# A nanobody against a canid prostate and testis expressed protein

The binder covers a largely hydrophobic surface, built mostly from strands, on prostate and testis expressed protein 1-like from Canidae. The sequence used may be a single domain of that protein. All structures and binding effects here are model predictions, and experiments could tell a different story.

Target: MTEIIQCRMCHLQFPGEKCSRGRGFCIATENEVCMTGRIFKKDGTPWLTFMGCLEKCANVDKIKWSIYLVKFRCCRGYDLCNESL

Starting nanobody: QVQLVESGGGLVQAGGSLTLSCVASGRSFSTYNMGWFRQAPGKEREFVAAIAWIVGITNYADSVKGRFTISRDDAKNTVYLQMNSLKPEETAVYYCAAQSRGPYVIDPDYYSYWGQGTQVTVSS

Here is the predicted structure of the unmutated complex.
């Protein structure tokens, strides 16, 4: 039986700042993990960060969203593990 | 736990326009990536357009770029697909879909919630 964990939630965070929207936590279900997503401009400049619970999370780099690149990181080892991703 | 209902399909002449709507219920979809997919008879479901939950980043299939526009209104839990300059080969059932904020916005396998579809028929 997989234990239930809490993950950091932030819907929108700019570089070097505290969470601008939706700061809190979410309860990851058995099929979810903690996630941190980062969006980069085409030139590699960091733009936005978001955090939460996600099903089917995979560690990925440089996924194209329009002109942006997206990086995802996943963890489940302890509460709020995604804060340091 | 999210229900999606498409509307706005119908018959239109080639070169014409249609606007599809998709209303989400059950939960706010403000944290969901939303997509439109289509499936013609005998073909695999294909990606049309997606709009990310964050800052409205959009992605389009190459075949529709410049003619189709996806948008969302989070206050109404509605996503739209404006289709201009329609071609007969775009005849298909169009599906609205939602996924929690994952990275693979063009891949139908990553969408957990699907509408029942709305038929679009483009006559020559």
């Amino acid at each position: 039986m997989t234990e239930i964990i809490q993950c950091r939630m932030c819907h929108l965070q700019f570089p070097g700042e505290k969470c601008s929207r939706g700061r809190g936590f979410c309860i990851a279900t058995e099929n979810e993990v903690c996630m941190t997503g980062r969006i980069f401009k085409k030139d590699g400049t960091p733009w936005l960060t978001f955090m939460g619970c996600l099903e089917k999370c995979a560690n990925v780099d440089k996924i194209k969203w329009s002109i942006y690149l997206v990086k995802f990181r996943c963890c489940r080892g302890y509460d709020l593990c995604n804060e340091s991703l | 736990q999210v229900q999606l209902v498409e509307s706005g399909g119908g018959l239109v002449q080639a070169g014409g326009s249609l606007t599809l709507s998709c209303v989400a219920s059950g939960r706010s979809f403000s944290t969901y990536n939303m997509g439109w997919f289509r499936q013609a008879p005998g073909k695999e479901r294909e990606f049309v357009a997606a709009i990310a939950w964050i800052v409205g980043i959009t992605n389009y299939a190459d075949s529709v770029k410049g003619r189709f526009t996806i948008s969302r209104d989070d206050a109404k839990n509605t996503v739209y697909l404006q289709m201009n300059s329609l071609k007969p080969e775009e005849t298909a059932v169009y599906y609205c879909a939602a996924q929690s904020r994952g990275p693979y916005v063009i891949d139908p396998d990553y969408y957990s919630y699907w509408g029942q579809g709305t038929q679009v028929t483009v006559s020559s």

Numbering runs sequentially along each chain rather than following an antibody scheme. The nanobody's CDR2 loop lies against target H11, L12, I39, W47, L48 and F50, while CDR3 reaches M35, K56, V60, I63 and F72. Both loops meet target W65. Each step mutates the nanobody's parent sequence, meaning the best design so far, and is compared with it.

## The loops around target W65

Q: Binder W53 rests on target H11 and F50, N59 on W65, and P103 on V60 and F72. N59 also hydrogen-bonds to the target S66 backbone, and P103's backbone to W65. What do W53F, N59L and P103N do together?

A: The variant is predicted to bind much more weakly and has no reliable pose. Leucine cannot make N59's side-chain hydrogen bond, but any of the three mutations could be responsible.

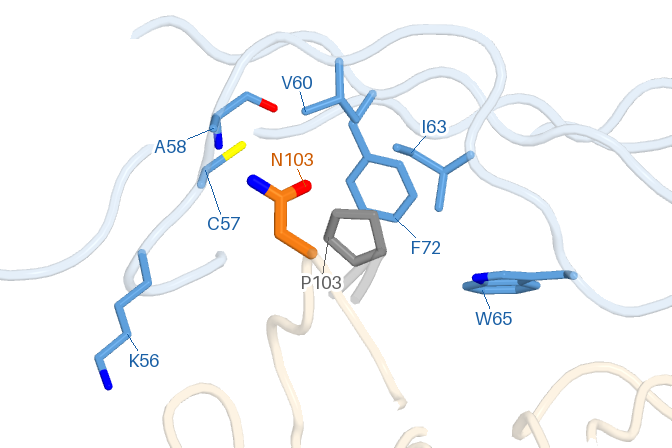
P103N laid onto the parent's pose near target V60, W65 and F72, with the old side chain gray, the new one orange and target residues blue. Only one of the repeated predictions is pictured each time, with dashes for its possible hydrogen bonds; the description keeps to bonds found in a majority of the models.

Q: Binder I57 sits against target W65 and Y68. How does its isomer fare in I57L?

A: It is expected to hurt, and the binder's placement becomes uncertain. Leucine is just as hydrophobic but branches farther from the backbone, so shape probably matters between these rings.

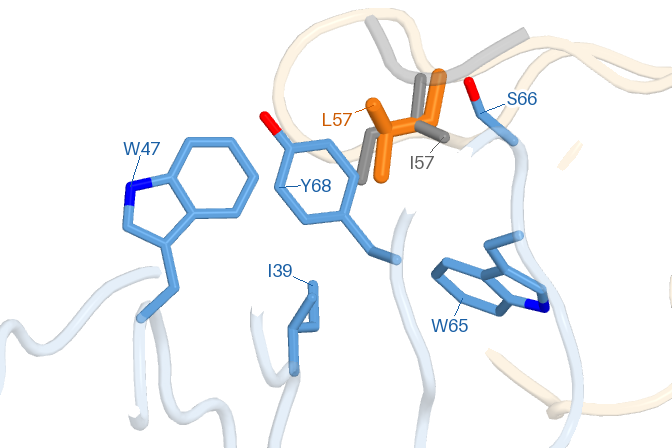
I57L beside target W65 and Y68.

Q: Binder D109 makes a backbone hydrogen bond to target K56, which Y110 also touches. What if D109E and Y110L accompany P103S, at the proline facing target V60 and F72?

A: The calculation strongly disfavors the set and finds no clear pose. Losing both a rigid proline and an aromatic ring may loosen CDR3.

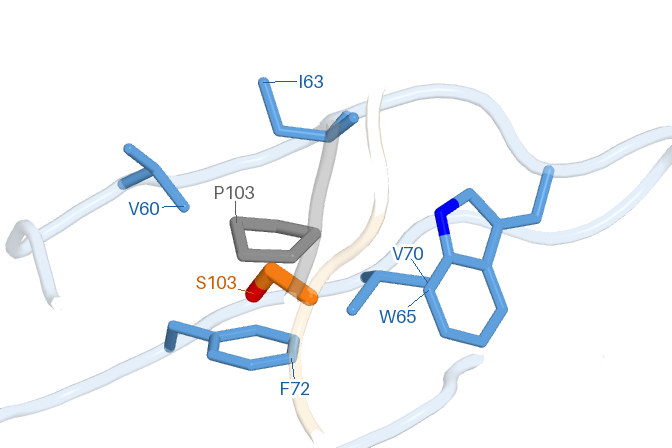
P103S laid onto the parent's pose near target V60, W65 and F72.

Q: Binder V105 leans on target W65. What happens with V105A?

A: Weaker binding is predicted, with no dependable pose. A lone methyl group probably covers too little of the tryptophan ring.

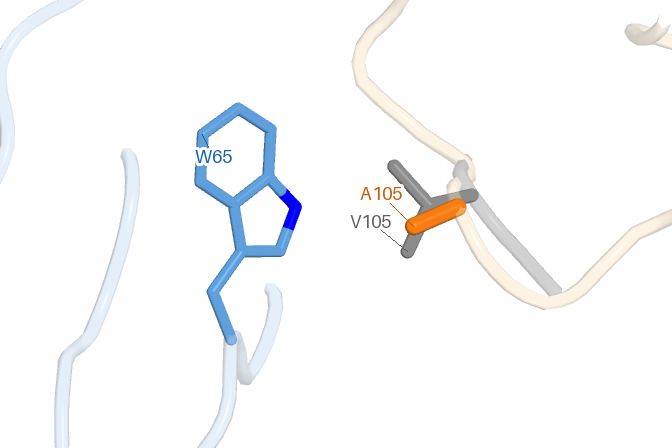
V105A beside target W65.

Q: Binder W53 meets target H11 and F50, I57 meets W65 and Y68, and P103 meets V60 and F72. What of W53V, I57L and P103Y?

A: The trio is predicted to be harmful and leaves the pose unresolved. I57L is already disfavored alone, so this says little about the other two.

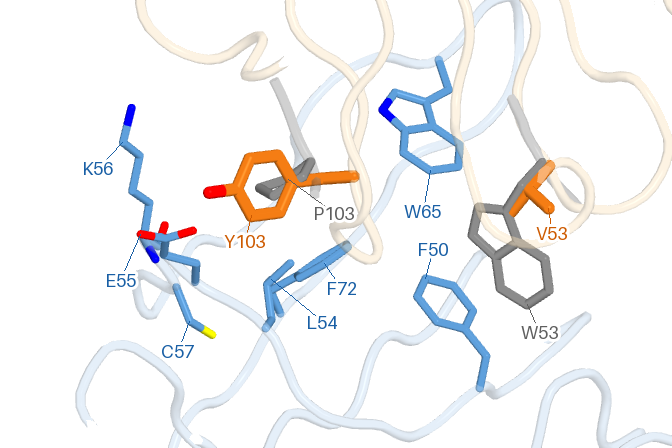
P103Y and W53V laid onto the parent's pose near target F50, W65 and F72.

Q: Binder N59 touches target W65 and hydrogen-bonds to the S66 backbone. What does another polar residue do in N59S?

A: It is expected to hurt, and no convincing pose emerges. Serine can form hydrogen bonds but may be too short to reach this partner.

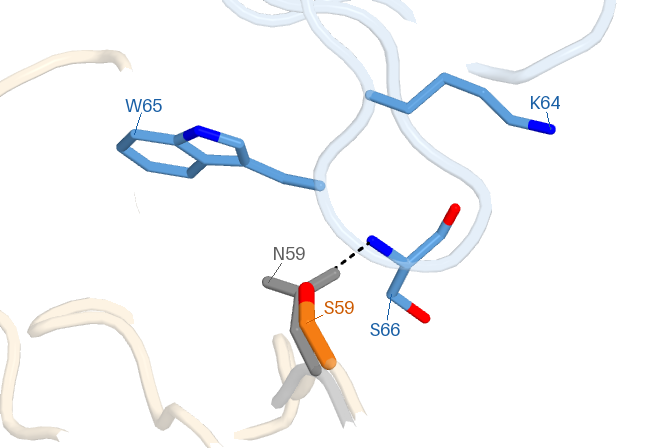
N59S near target W65 and S66.

Q: Binder I54 nestles among target L12, I39, L48 and F50, P103 meets V60 and F72, and Y110 meets K56. How do I54L, P103Y and Y110Q fare?

A: Predicted binding is far weaker, and the complex is poorly defined. Three contact sites change shape at once, so the cause cannot be singled out.

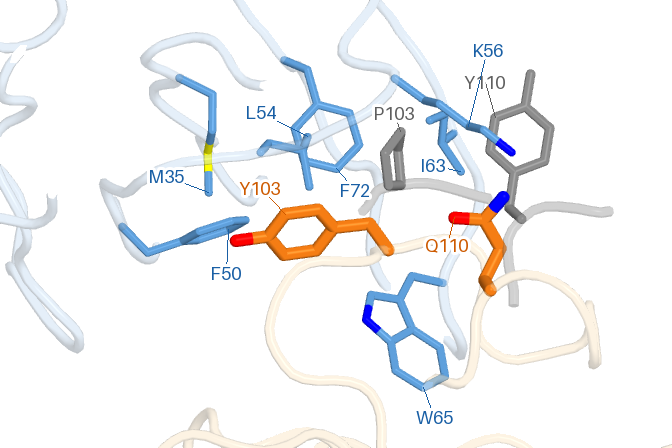
P103Y and Y110Q near target K56, W65 and F72.

Q: Binder P103 contacts target V60 and F72 while its backbone bonds to W65. What does P103M do alone?

A: The calculation disfavors it and cannot place the binder firmly. Methionine is also nonpolar, which suggests that proline's compact ring or its restraint on the backbone is what counts.

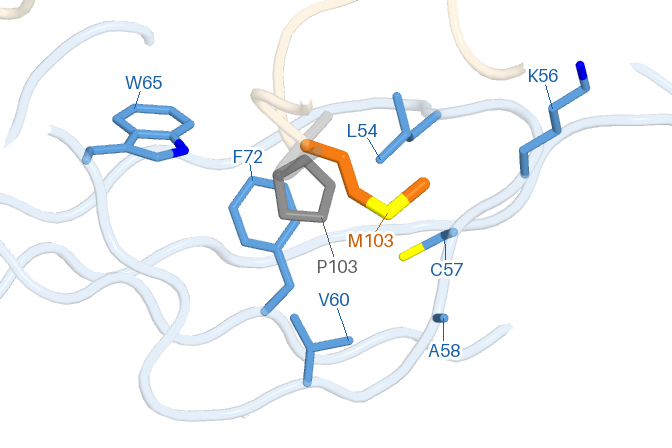
P103M laid onto the parent's pose near target V60, W65 and F72.

## CDR3 near target M35 and L54, and CDR2 near F50

Q: Binder I57 touches target W65 and Y68, S100 grazes C53 and L54, and R101 lies on M35. What follows from I57V, S100I and R101F?

A: They are predicted to be harmful, with no trustworthy pose. Added hydrophobic bulk in CDR3 may fit badly, or the shorter valine may lose contact in CDR2.

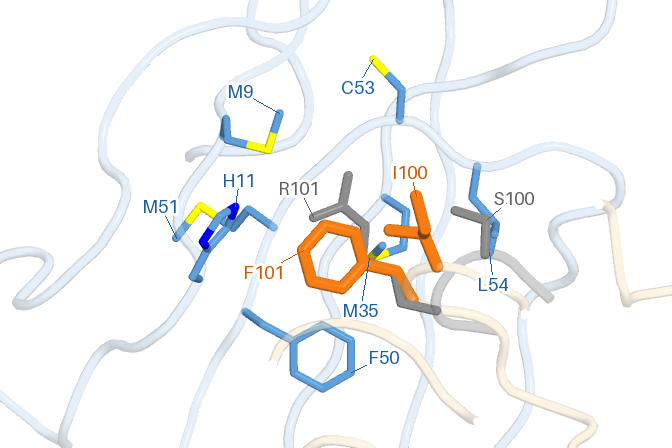
R101F and S100I near target M35, C53 and L54.

Q: Binder R101 lies against target M35. What about R101Q alone?

A: This variant is predicted to bind more tightly and becomes the parent sequence. Q101 still touches M35, so the contacts do not explain the gain. A neutral polar group may suit this nonpolar neighbor better than a charge does.

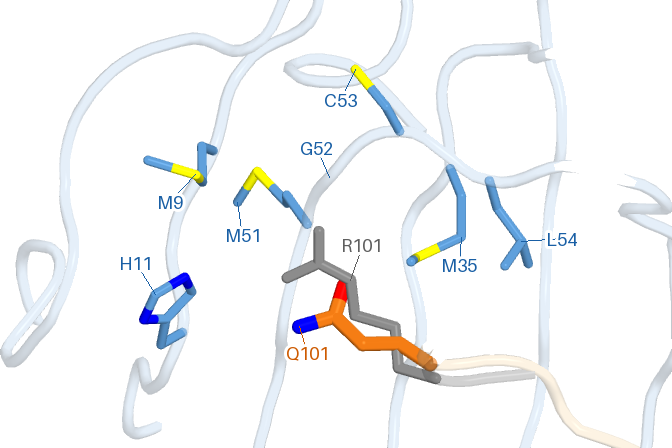
R101Q beside target M35.

Q: Binder A52 touches target W65, I54 sits among L12, I39, L48 and F50, and S100 skims C53 and L54. How do A52V, I54V and S100Y fare?

A: Together they are expected to hurt. V52 keeps the W65 contact and Y100 still only skims the target, but V54 has no lasting contact, making it the likeliest cause.

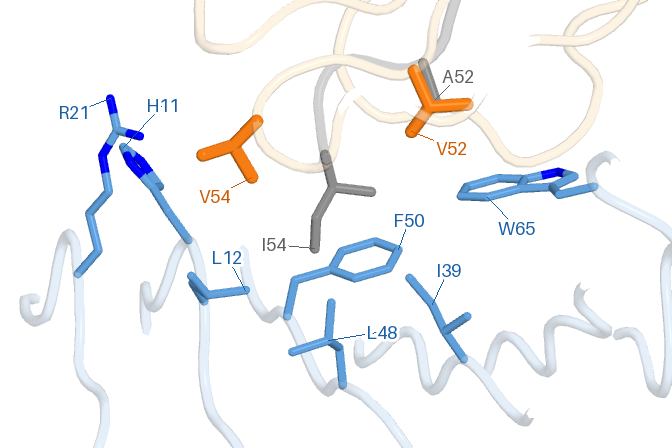
I54V and A52V near target L12, I39, L48, F50 and W65.

Q: Binder V105 rests on target W65. What does one more carbon do in V105I?

A: It is predicted to be harmless but no real gain, so the parent sequence stays. I105 also rests on W65. Given the alanine result, valine's bulk seems to be enough.

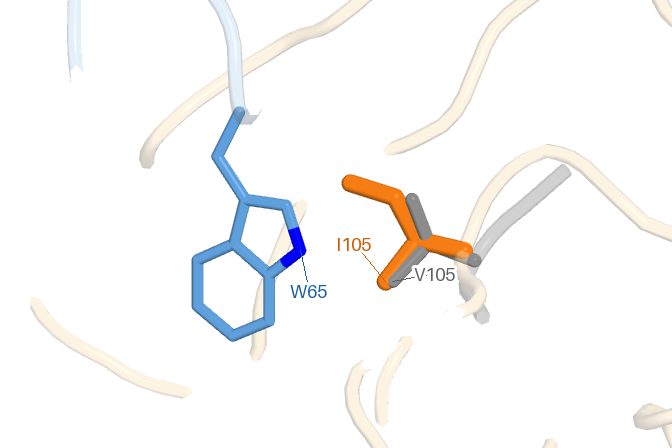
V105I beside target W65.

Q: Binder I54 is surrounded by target L12, I39, L48 and F50. What is the effect of I54K?

A: It is expected to hurt badly, and no credible pose remains. Lysine would probably bury a charge among nonpolar side chains that cannot compensate for it.

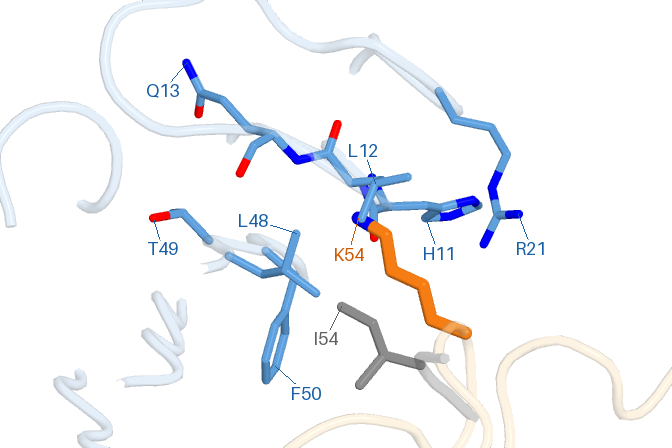
I54K laid onto the parent's pose near target L12, L48 and F50.

Q: Binder S100 brushes target C53 and L54, G102 brushes L54, W65 and F72, and V105 contacts W65. What do S100Y, G102L and V105I do together?

A: The calculation favors them, and all three enter the parent sequence. Y100 and L102 now press on target L54 and I105 stays on W65, although binder D109 and Y110 let go of K56. Since V105I alone changes little, the gain probably comes from covering L54.

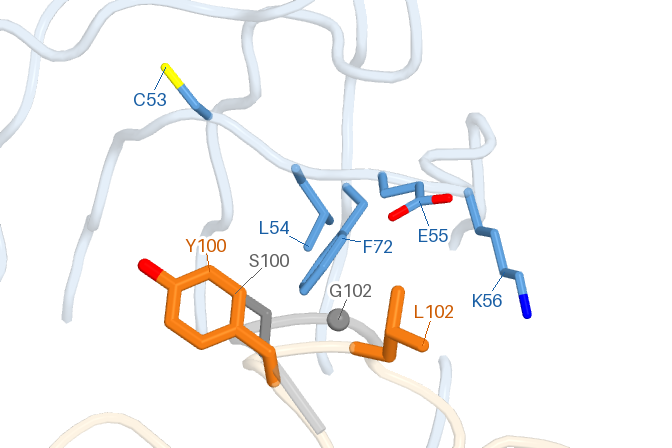
G102L and S100Y near target C53, L54 and F72.

## The hydrophobic contacts and their neighbors

Q: Binder T58 just reaches target S66, Y100 lies on L54, and Y104 on V60. What happens with T58P, Y100I and Y104L?

A: Much weaker binding is predicted, and the pose is uncertain. Removing two aromatic rings may strip packing from CDR3, though the proline's effect is not separated from theirs.

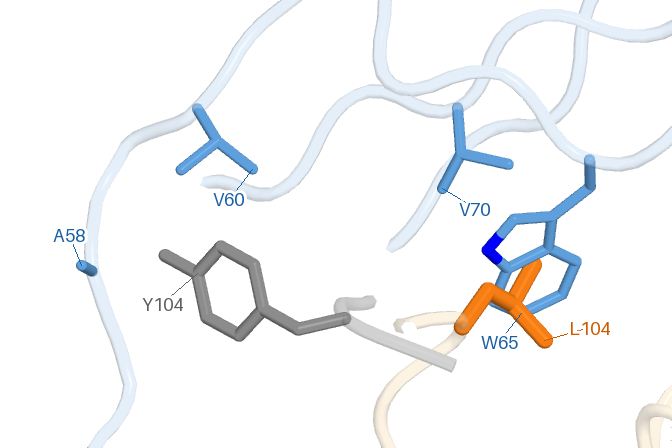
Y104L laid onto the parent's pose near target V60 and W65.

Q: Binder I54 still contacts target L12, I39, L48 and F50. What does I54V do by itself?

A: It is predicted to be very harmful. V54 touches target I39, F50 and W65 but loses L12 and L48. One carbon fewer apparently leaves this pocket underfilled.

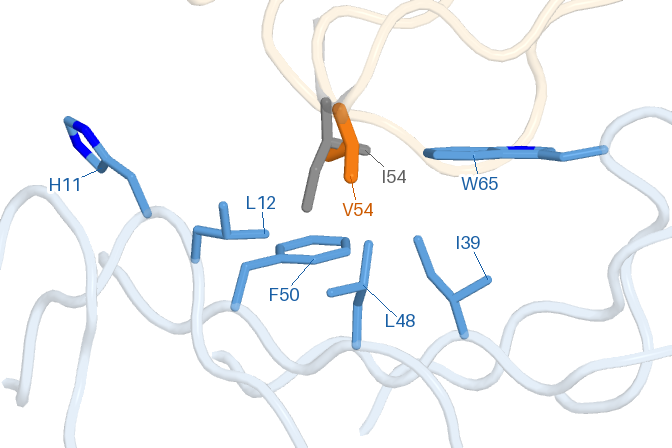
I54V among target L12, I39, L48, F50 and W65.

Q: Binder N33 grazes target W65, I54 occupies the pocket by F50, and V55 lies on W47 and L48. How do N33H, I54N and V55Q fare?

A: The calculation strongly disfavors them and gives no firm pose. Two polar amides replace nonpolar side chains on a greasy surface, where they probably lack hydrogen-bond partners.

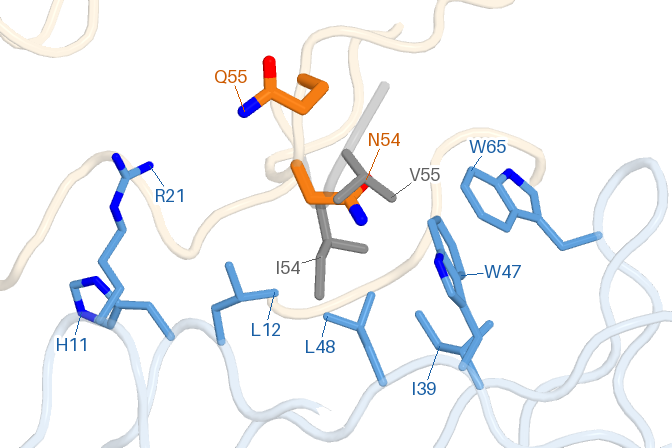
I54N and V55Q near target L12, I39, W47 and L48.

Q: Binder A52 contacts target W65, T58 lightly touches S66, and I106 has no consistent target contact. What comes of A52V, T58P and I106G?

A: They are expected to help, and all are kept in the parent sequence. The three positions keep the same contacts, while binder L102 gains one with target K56. Valine may cover W65 better, or proline and glycine may adjust the loops, but no mutation can be credited alone.

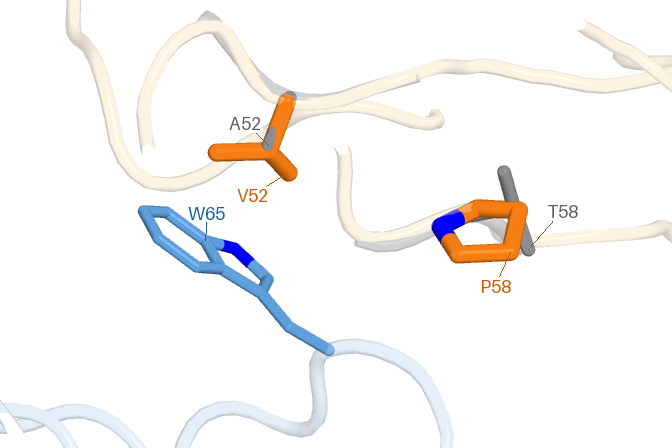
A52V and T58P with target W65.

Q: Binder I54 fills the pocket by target F50, Y100 covers L54, and P103 meets V60, I63 and F72 and bonds to W65. What of I54L, Y100P and P103D?

A: The variant is predicted to bind far more weakly and lacks a reliable pose. Aspartate brings a charge to a nonpolar patch, and the other two mutations may disturb packing as well.

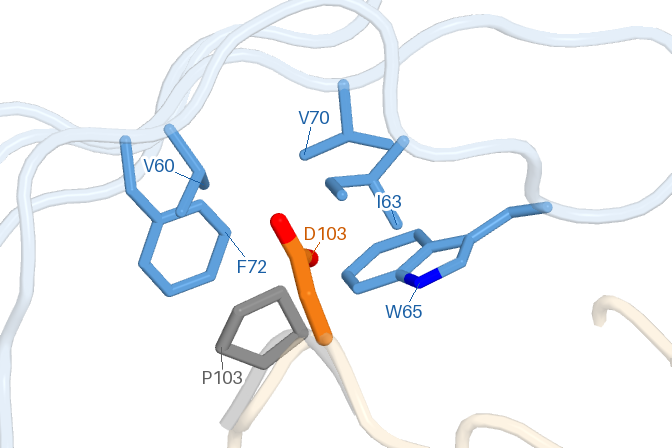
P103D laid onto the parent's pose near target V60, I63, W65 and F72.

## The whole interface

The best design carries A52V, T58P, S100Y, R101Q, G102L, V105I and I106G. It is predicted to bind much more tightly than the starting nanobody, with a confidently modelled interface.

Final nanobody: QVQLVESGGGLVQAGGSLTLSCVASGRSFSTYNMGWFRQAPGKEREFVAAIVWIVGIPNYADSVKGRFTISRDDAKNTVYLQMNSLKPEETAVYYCAAQYQLPYIGDPDYYSYWGQGTQVTVSS

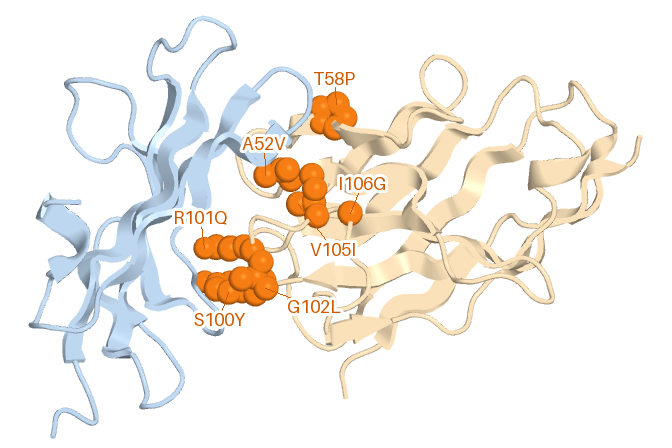
The final complex, with the target pale blue, the binder pale orange and side chains that differ from the start as orange spheres.

The predictions favor closely fitted hydrophobic side chains on this target. In CDR2, binder I54 fills the pocket of target L12, I39, L48 and F50, flanked by W53 on H11 and F50 and by V55 on W47 and L48. Target W65 is covered by binder V52, I57, N59 and either valine or isoleucine at 105, with N59 also bonding to the target S66 backbone.

In CDR3, the calculation favors proline at 103, against target V60, I63 and F72, with its backbone bonded to W65. It also favors glutamine over arginine at 101 and, judged in combination, the bulky Y100 and L102 over target L54. Binder Y104 adds contact with target V60.

What the predictions disfavor is charge or lost bulk at binder position 54, shorter side chains at 59 and 105, and replacing P103. Even a swap as mild as I57L is expected to hurt, so hydrophobicity needs the matching shape.